A Walk Through the Design of an Antibody Fv Against a MoaD/ThiS Family Protein

The target is a MoaD/ThiS family protein from an Alphaproteobacteria bacterium, and the stretch used here may be one domain of a longer chain. Proteins of this family are small sulfur carriers with a ubiquitin-like fold. Every structure and every binding effect described here is computed, not measured in a laboratory.

Target sequence: MATVRFTSALKRFLAAPPAEVAGATVGEALAAVFEARPALRGYVLDDQGALRRHVAVYIGGEAVRDRVKLSDPIGPEDDIYVFQALTGG

The site combines two kinds of surface. One part is a helix carrying Ser8, Ala9, Lys11, Arg12 and Phe13, which offers positive charge beside a greasy ring. The other is a patch of strand and loop residues, including Tyr58, Tyr81, Phe83, Ala85 and Leu86, which is mostly greasy and aromatic.

The binder is an antibody Fv, a heavy variable domain (VH) paired with a light variable domain (VL). Each chain is numbered sequentially from its own first residue, so VH and VL can both have a residue 101.

Starting VH and VL: VH: QVQLLESGGKLVKPGGSLRLSCAASGFTIRESDMIWIRQAPGKGLEWISYIYEGIDYKIYADSLMGRFTISRDNAKNSLYLQMNSLRTEDTAVYYCARPGEYPISDDDTVSVMDHWGQGTLVTVSS VL: DIVMTQSPLSLPVTPGEPASISCRSSQSLVIPVGRILLEWYLQKPGQSPQLLIYLASNRFSGVPDRFSGSGSGTDFTLKISRVEAEDAGVYYCMQGMQLPWTFGGGTKVEIK

Modelled complex:
Amino acid sequence: MATVRFTSALKRFLAAPPAEVAGATVGEALAAVFEARPALRGYVLDDQGALRRHVAVYIGGEAVRDRVKLSDPIGPEDDIYVFQALTGG
Amino acid sequence: QVQLLESGGKLVKPGGSLRLSCAASGFTIRESDMIWIRQAPGKGLEWISYIYEGIDYKIYADSLMGRFTISRDNAKNSLYLQMNSLRTEDTAVYYCARPGEYPISDDDTVSVMDHWGQGTLVTVSS
Amino acid sequence: DIVMTQSPLSLPVTPGEPASISCRSSQSLVIPVGRILLEWYLQKPGQSPQLLIYLASNRFSGVPDRFSGSGSGTDFTLKISRVEAEDAGVYYCMQGMQLPWTFGGGTKVEIK
């Protein structure tokens, strides 16, 4: 199972404990997180299902390339980091 | 016990460069977000930089105009602020800080800046 | 940027009397899950800032119960029920809603 982790910056807004998730893509992993914690979705995704402008997602230190469909592949031992890029505007 | 100790502040001339250090103890700096905040003499507080735990994602105040770089050295458990093209307006006490996580309820936490260093004074003057 | 406005700028207080400090933000600091991203700090003379209140009304560990925070939306208040000599210093409110994190201009509490 992949692990989705949140930084202190996002946790300023709401509880975001690490989550063990199944899935073949970033989008599937995040969907599993939102199933358990629906309030997180609006802080990560826009209403079209893409990453919000100020949110960054990293897999093993590399930024996610597909911010719209979240199709980047993940493996069962990947660490997926989700954080809000705390920029104005 | 968590402690943060800044060092490296001194008098420098405008246009000069200076690197500040923040030595951390009681926690592993790689596993914590870290923050720089400054305070000009007799003035209020200004956030200037943030670095995320686990990866080298970094954010700076626009007022710095790209002149400063935050970094860390996990082997030395230290945070750095490289300051270039210094101006008299950069004269300030520089603080490093870190957030801590505190429970609000059984499964809810909040992140707050619970530890600040003592500060180190940078004076930019000819 | 979110502008934080404090009043008064200076607050001389007789020991044992109450003190009240106002902070206003240029936009709401309430987020959808209900948290209020407003913090209060005290900077005593010659010291670094120390956290007093987080989430507008929660006292940080070790902060005496004579300190209380209140408010929501854009208007916030820090109250000290009975000021002691050790409470002298500059009080800052801060918004944690968005970068740049911004502080109020400070309220200097002086013991008369």

In the starting model, VH covers the aromatic patch with Tyr52, Ile55 and Tyr57 from CDR-H2, while VH Glu101 in CDR-H3 pairs with target Lys11. VL sits over the end of the helix: VL Ile31, Arg35 and Leu37 pack against Phe13, and VL Glu39 forms a salt bridge with Arg12. This is the first working design, and each round below is compared with the working design of that moment.

The first round makes two substitutions, VH Y57E and VL L99R. VH Tyr57, in CDR-H2, packs on target Tyr58, Phe83 and Ala85; VL Leu99, in CDR-L3, packs on target Leu86. Together the changes are expected to hurt binding, and the working design stays as it is. The model places neither new side chain with confidence. A likely reason is that both substitutions put a charge where the target is largely greasy, though the pair cannot show which one matters more.

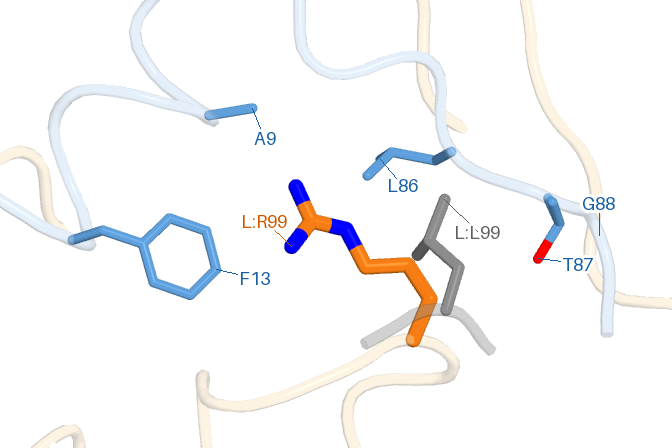
VL L99R near target Leu86 and Phe13, with the old side chain in gray, the new one in orange and the target's residues in blue. Only one of the repeated predictions is pictured each time, with dashes for its possible hydrogen bonds; the text goes by what most predictions agree on, which may be fewer bonds.

Round two returns to the same CDR-H2 position with a single substitution, VH Y57F, which removes only the hydroxyl of the tyrosine that packs on Tyr58, Phe83 and Ala85. Predicted affinity is essentially unchanged, so the substitution is not carried forward. VH Phe57 still packs on Tyr58 and Phe83, while the contact with Ala85 drops out. The aromatic ring probably does most of the work here, with the hydroxyl adding little.

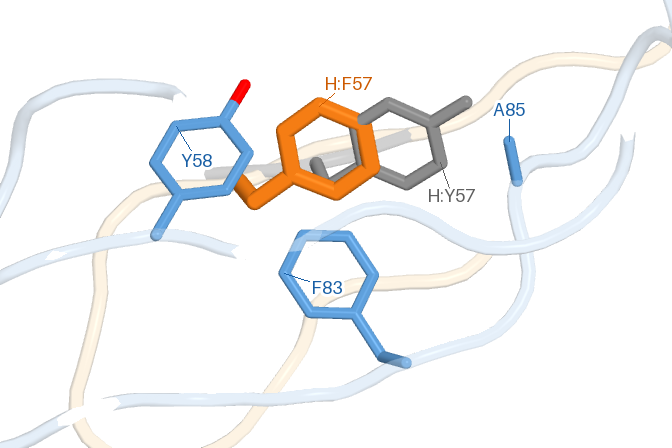
VH Y57F beside target Tyr58, Phe83 and Ala85.

Next comes VH D108Y, in CDR-H3. The original Asp108 packs on target Ala15, a small residue in the loop after the helix. The modelled interface deteriorates, and the working design is kept. No reliable position emerges for the new tyrosine. It may simply be too large for the space that the aspartate fills.

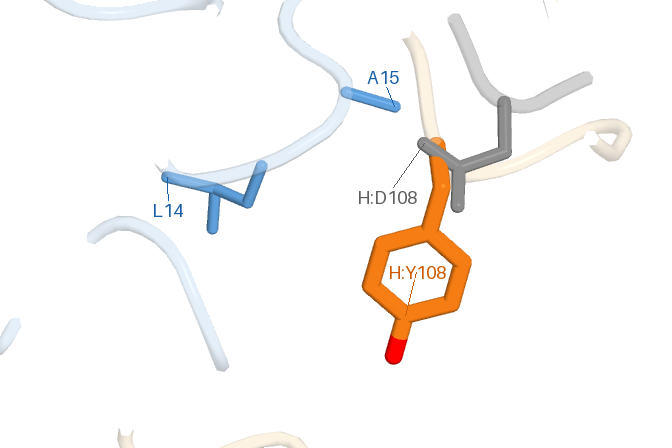
VH D108Y near target Leu14 and Ala15, with the variant laid onto the earlier design's pose.

Round four substitutes VH E101L, also in CDR-H3. Glu101 packs on target Lys11 and forms a salt bridge with it. The change is predicted to be harmful and is dropped. The leucine has no confidently modelled contact, and it cannot replace the lost charge pairing because its side chain is uncharged, which plausibly accounts for the result.

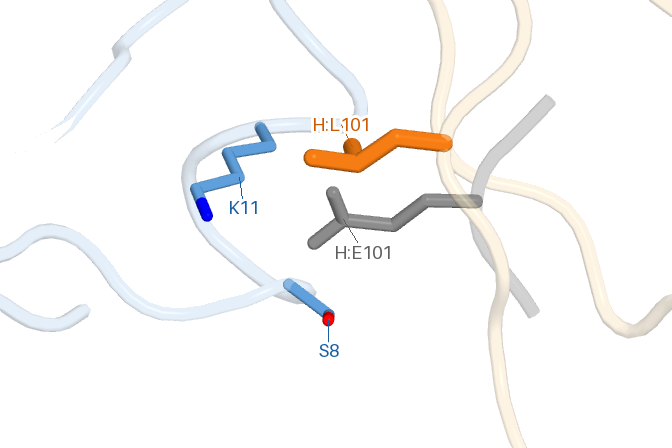
VH E101L near target Ser8 and Lys11.

The fifth round moves to the light chain with VL W101Y, in CDR-L3. The original tryptophan packs on target Arg12. This time the modelled interface improves, and VL Tyr101 enters the working design. The tyrosine still packs on Arg12 and now hydrogen-bonds to it as well. Elsewhere, VH Glu53 and Ile55 reach Tyr81, while VH Asp33 loses a hydrogen bond to the backbone of Ala9 and VL Leu99 loses Leu86. The likeliest gain is a side chain that offers arginine both a ring and a polar group.

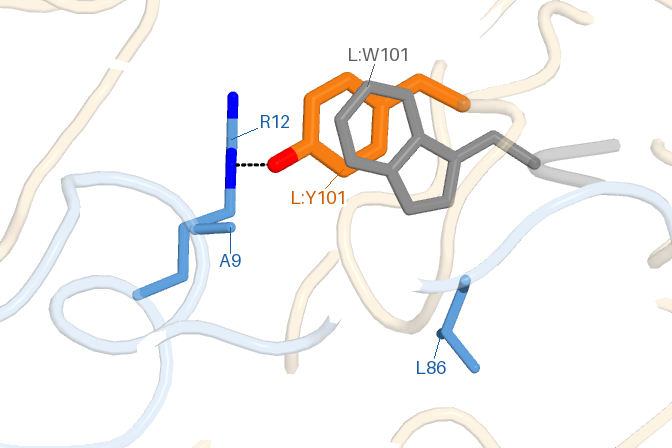
VL W101Y near target Arg12, Ala9 and Leu86.

Round six pairs VH D107Y with VL E39I. Both original residues are acids facing arginines: VH Asp107, in CDR-H3, forms a salt bridge with target Arg37, and VL Glu39, in CDR-L1, forms one with target Arg12. Predicted affinity decreases sharply, and neither substitution is kept. Neither replacement is placed with confidence. Losing two negative charges opposite a positive surface is a reasonable explanation, but the round does not divide the damage between them.

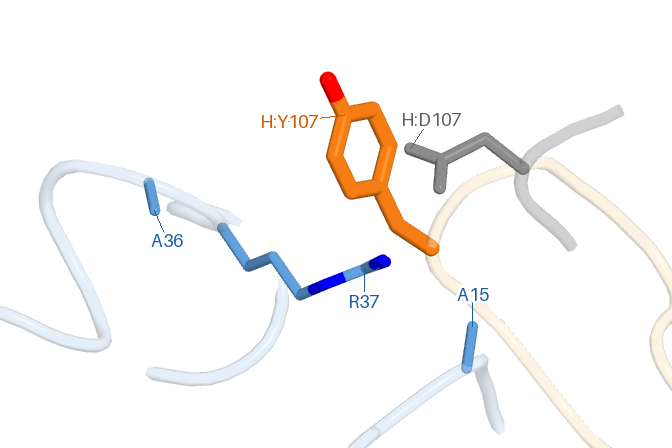
VH D107Y near target Arg37, Ala36 and Ala15, with the variant laid onto the earlier design's pose.

In round seven the substitutions are VH Y57G and VH S111Y. Tyr57 still packs on Tyr58, Phe83 and Ala85. Ser111, in CDR-H3, packs on target Ser8 and Lys11, and its backbone hydrogen-bonds with the backbone of Lys11. The combination is expected to hurt binding badly, so the working design stands. Neither new residue has a dependable modelled contact. Glycine has no side chain with which to cover the aromatic patch, while tyrosine is much bulkier than serine; either change, or both, could be responsible.

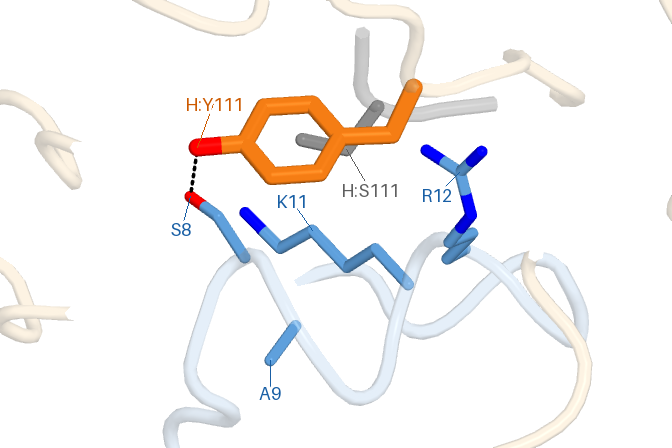
VH S111Y near target Ser8, Lys11 and Arg12.

Round eight changes two CDR-H3 positions, VH E101D and VH V110T. Glu101 holds its salt bridge with target Lys11, whereas Val110 only grazes Lys11 and Arg12. The pair is predicted to be helpful, and both substitutions join the working design. VH Asp101 preserves the salt bridge, VH Thr110 hydrogen-bonds to the backbone of Arg12, and the neighbouring VH Ser111 now packs on Arg12 too. The added polar contact is a plausible source of the gain, but the two changes were not tested apart.

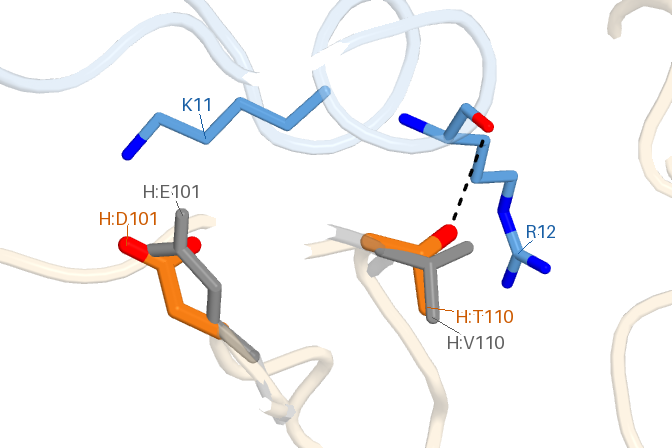
VH V110T and VH E101D near target Lys11 and Arg12.

The ninth round combines VH Y57N with VH V112A. Tyr57 makes its usual contacts with Tyr58, Phe83 and Ala85, and Val112, in CDR-H3, lies at the edge of the interface, just brushing Arg12. The modelled interface deteriorates greatly, and both substitutions are set aside. Asn57 touches only Phe83, while Ala112 brushes Arg12 much as the valine did. The contacts therefore point towards the loss of the ring at position 57, without proving that the alanine is harmless.

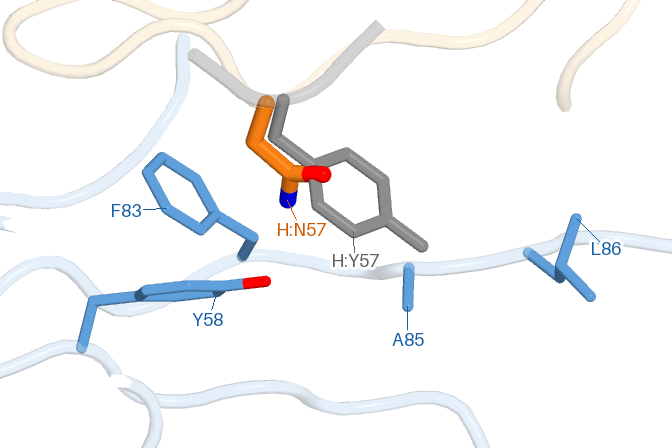
VH Y57N near target Tyr58, Phe83, Ala85 and Leu86.

Round ten is a small trim in CDR-H2, VH I55V. Ile55 packs on target Tyr58, Tyr81 and Phe83, in the middle of the aromatic patch. Predicted affinity increases, and VH Val55 becomes part of the working design. The valine touches the same three residues, so the contact list does not explain the improvement. What can be said is that a slightly smaller greasy side chain still suits this spot.

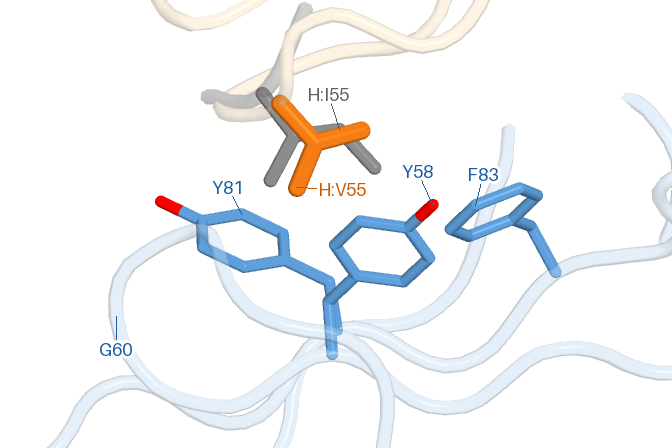
VH I55V near target Tyr58, Tyr81, Phe83 and Gly60.

Round eleven tests VH Y57S alone, again replacing the tyrosine that packs on Tyr58, Phe83 and Ala85. The substitution is expected to hurt, and it is not adopted. Ser57 keeps only the contact with Phe83, although VH Asp101 now also packs on Lys11. Serine is small and has no ring, so it probably leaves much of the greasy patch uncovered.

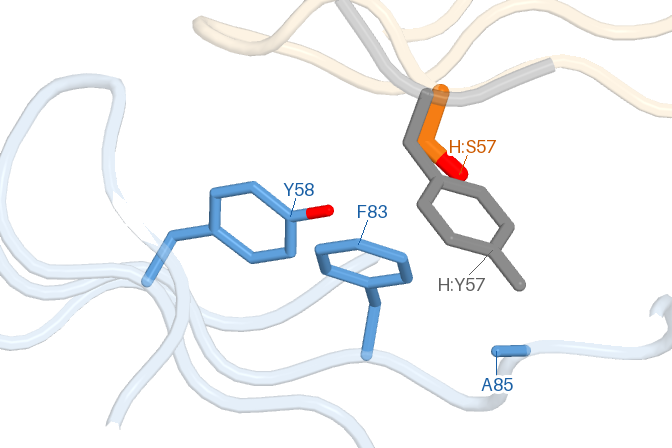
VH Y57S near target Tyr58, Phe83 and Ala85.

Two CDR-L3 substitutions make up round twelve, VL M97Y and VL P100R. Met97 packs on target Phe13, while Pro100 has no steady contact with the target. Together they are predicted to be harmless but no better, so the working design does not change. Tyr97 lies loosely against Arg12 and Phe13, and Arg100 just reaches Leu86. The model gains some contacts elsewhere, including VH Asp33 with the backbone of Ala9, but loses the VL Glu39 salt bridge and the VL Tyr101 hydrogen bond, both to Arg12. These shifts may offset one another.

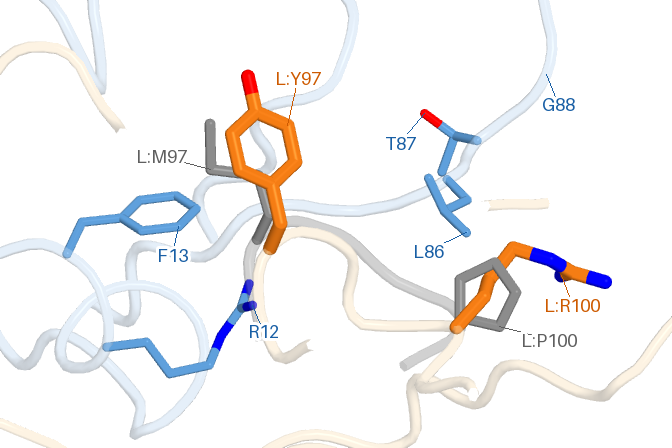
VL M97Y and VL P100R near target Arg12, Phe13, Leu86, Thr87 and Gly88.

Round thirteen introduces VL L37I and VL Y101I. Leu37, in CDR-L1, packs on target Arg12 and Phe13; Tyr101 packs on Arg12 and hydrogen-bonds to it. The modelled interface is worse, and neither substitution is retained. Ile37 keeps both of its contacts, but Ile101 has no steady one, and VL Glu39 also loses its salt bridge with Arg12. The weaker hold on Arg12 is a likely cause, since isoleucine has neither a ring nor a polar group to offer it.

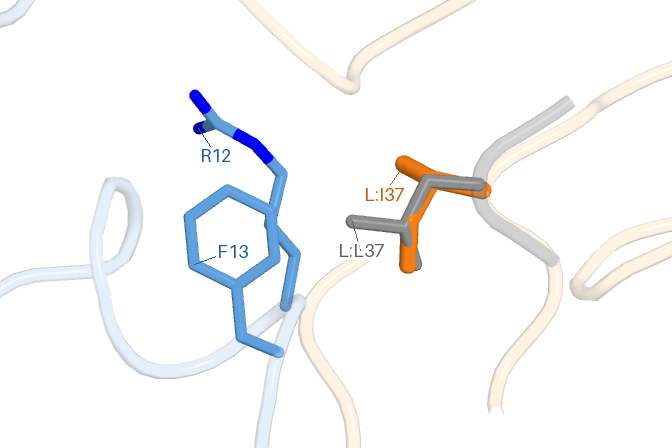
VL L37I near target Arg12 and Phe13.

Round fourteen pairs VH D33Y, in CDR-H1, with VH M113Y, in CDR-H3. Asp33 packs on target Ser8 and hydrogen-bonds to its backbone, while Met113 merely skims Arg12. A large loss of affinity is predicted, and the working design is kept. Tyr33 packs on Thr7 and Ser8 but lacks the hydrogen bond, and Tyr113 still only skims Arg12. The missing polar contact may contribute, though the substitutions were made together.

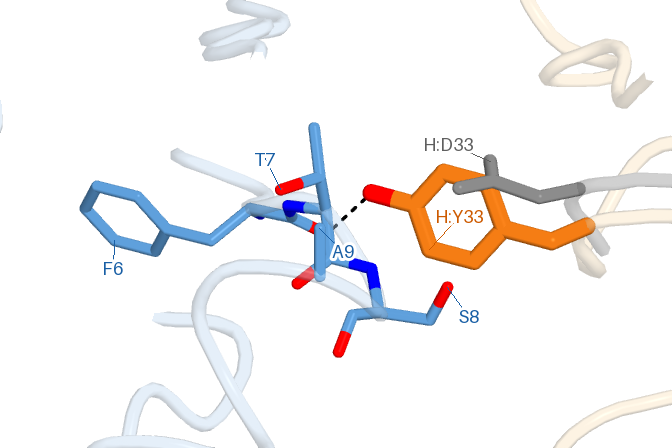
VH D33Y near target Phe6, Thr7, Ser8 and Ala9.

Round fifteen examines VH S111H by itself. Ser111 is now well embedded: it packs on Ser8, Lys11 and Arg12, its side chain hydrogen-bonds to the backbone of Ser8, and its own backbone hydrogen-bonds to Arg12. The substitution is predicted to be very harmful and is rejected. His111 hydrogen-bonds to Ser8 and packs on Ser8 and Lys11, but the links to Arg12 disappear, as does the salt bridge between VH Asp101 and Lys11. Histidine is probably too bulky for a place that fits serine.

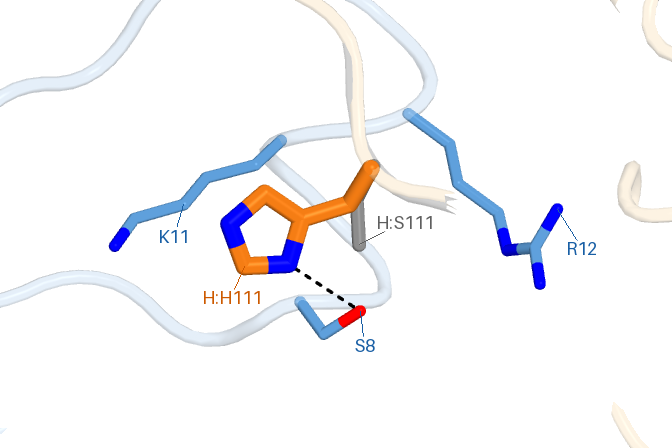
VH S111H near target Ser8, Lys11 and Arg12.

Round sixteen substitutes VL G96T, in CDR-L3, where the glycine lies lightly against target Arg12 and Phe13. Binding is expected to suffer, so the substitution is not taken up. The backbone of Thr96 gains a hydrogen bond to Arg12, yet VL Glu39 loses its salt bridge with that arginine and VL Met97 loses Phe13. The contacts change in both directions and do not settle why the result is worse.

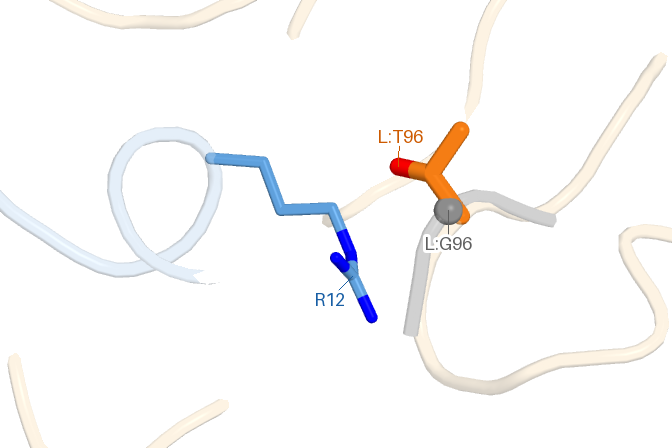
VL G96T near target Arg12.

That was the last round. The best design overall is the one left standing after round ten, which carries VL W101Y, VH E101D, VH V110T and VH I55V. It is predicted to be far better than the start, and its modelled interface earns moderate confidence. Whether it binds in reality is unknown.

Final VH and VL: VH: QVQLLESGGKLVKPGGSLRLSCAASGFTIRESDMIWIRQAPGKGLEWISYIYEGVDYKIYADSLMGRFTISRDNAKNSLYLQMNSLRTEDTAVYYCARPGDYPISDDDTTSVMDHWGQGTLVTVSS VL: DIVMTQSPLSLPVTPGEPASISCRSSQSLVIPVGRILLEWYLQKPGQSPQLLIYLASNRFSGVPDRFSGSGSGTDFTLKISRVEAEDAGVYYCMQGMQLPYTFGGGTKVEIK

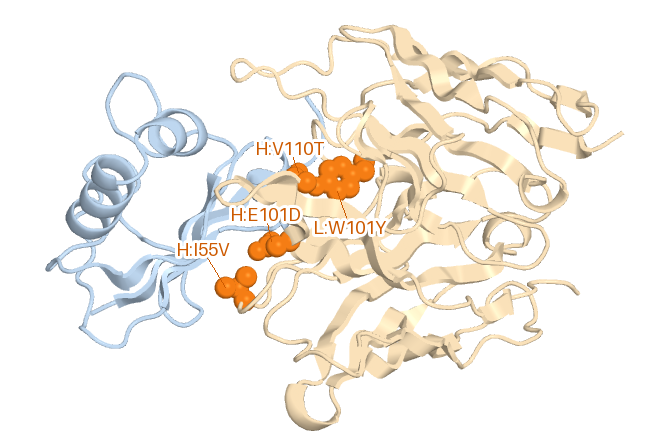
The whole final complex, with the target in pale blue, the binder in pale orange and the side chains that differ from the start as orange spheres.

What does this target want from a binder? Over the aromatic patch, the predictions favor a ring at VH 57: phenylalanine matches tyrosine, serine alone is worse, and glutamate, glycine and asparagine all appear in losing pairs. Beside it, VH 55 suits a compact greasy side chain, with valine preferred to isoleucine.

Along the helix, the predictions favor acids facing the target's positive charges. VH 101 should keep a negative charge for Lys11, since leucine is worse; aspartate does well, though only in company with VH V110T. VH Asp107 and VL Glu39 also look worth keeping, but they were replaced only together. For Arg12, VL 101 favors tyrosine, which combines a ring with a polar group; tryptophan is worse, and isoleucine fails in a pair.

Space is tight where CDR-H3 meets the helix. VH 111 favors a small serine, since histidine alone is very harmful and tyrosine belongs to a poor pair. VH 108 does not welcome tyrosine, and VL 96 favors glycine over threonine. VH Asp33 is best left in place, with the caution that it was tested only alongside another change. The things to avoid, then, are losing the ring at VH 57, removing acids that face lysine or arginine, and forcing bulk into close-fitting positions.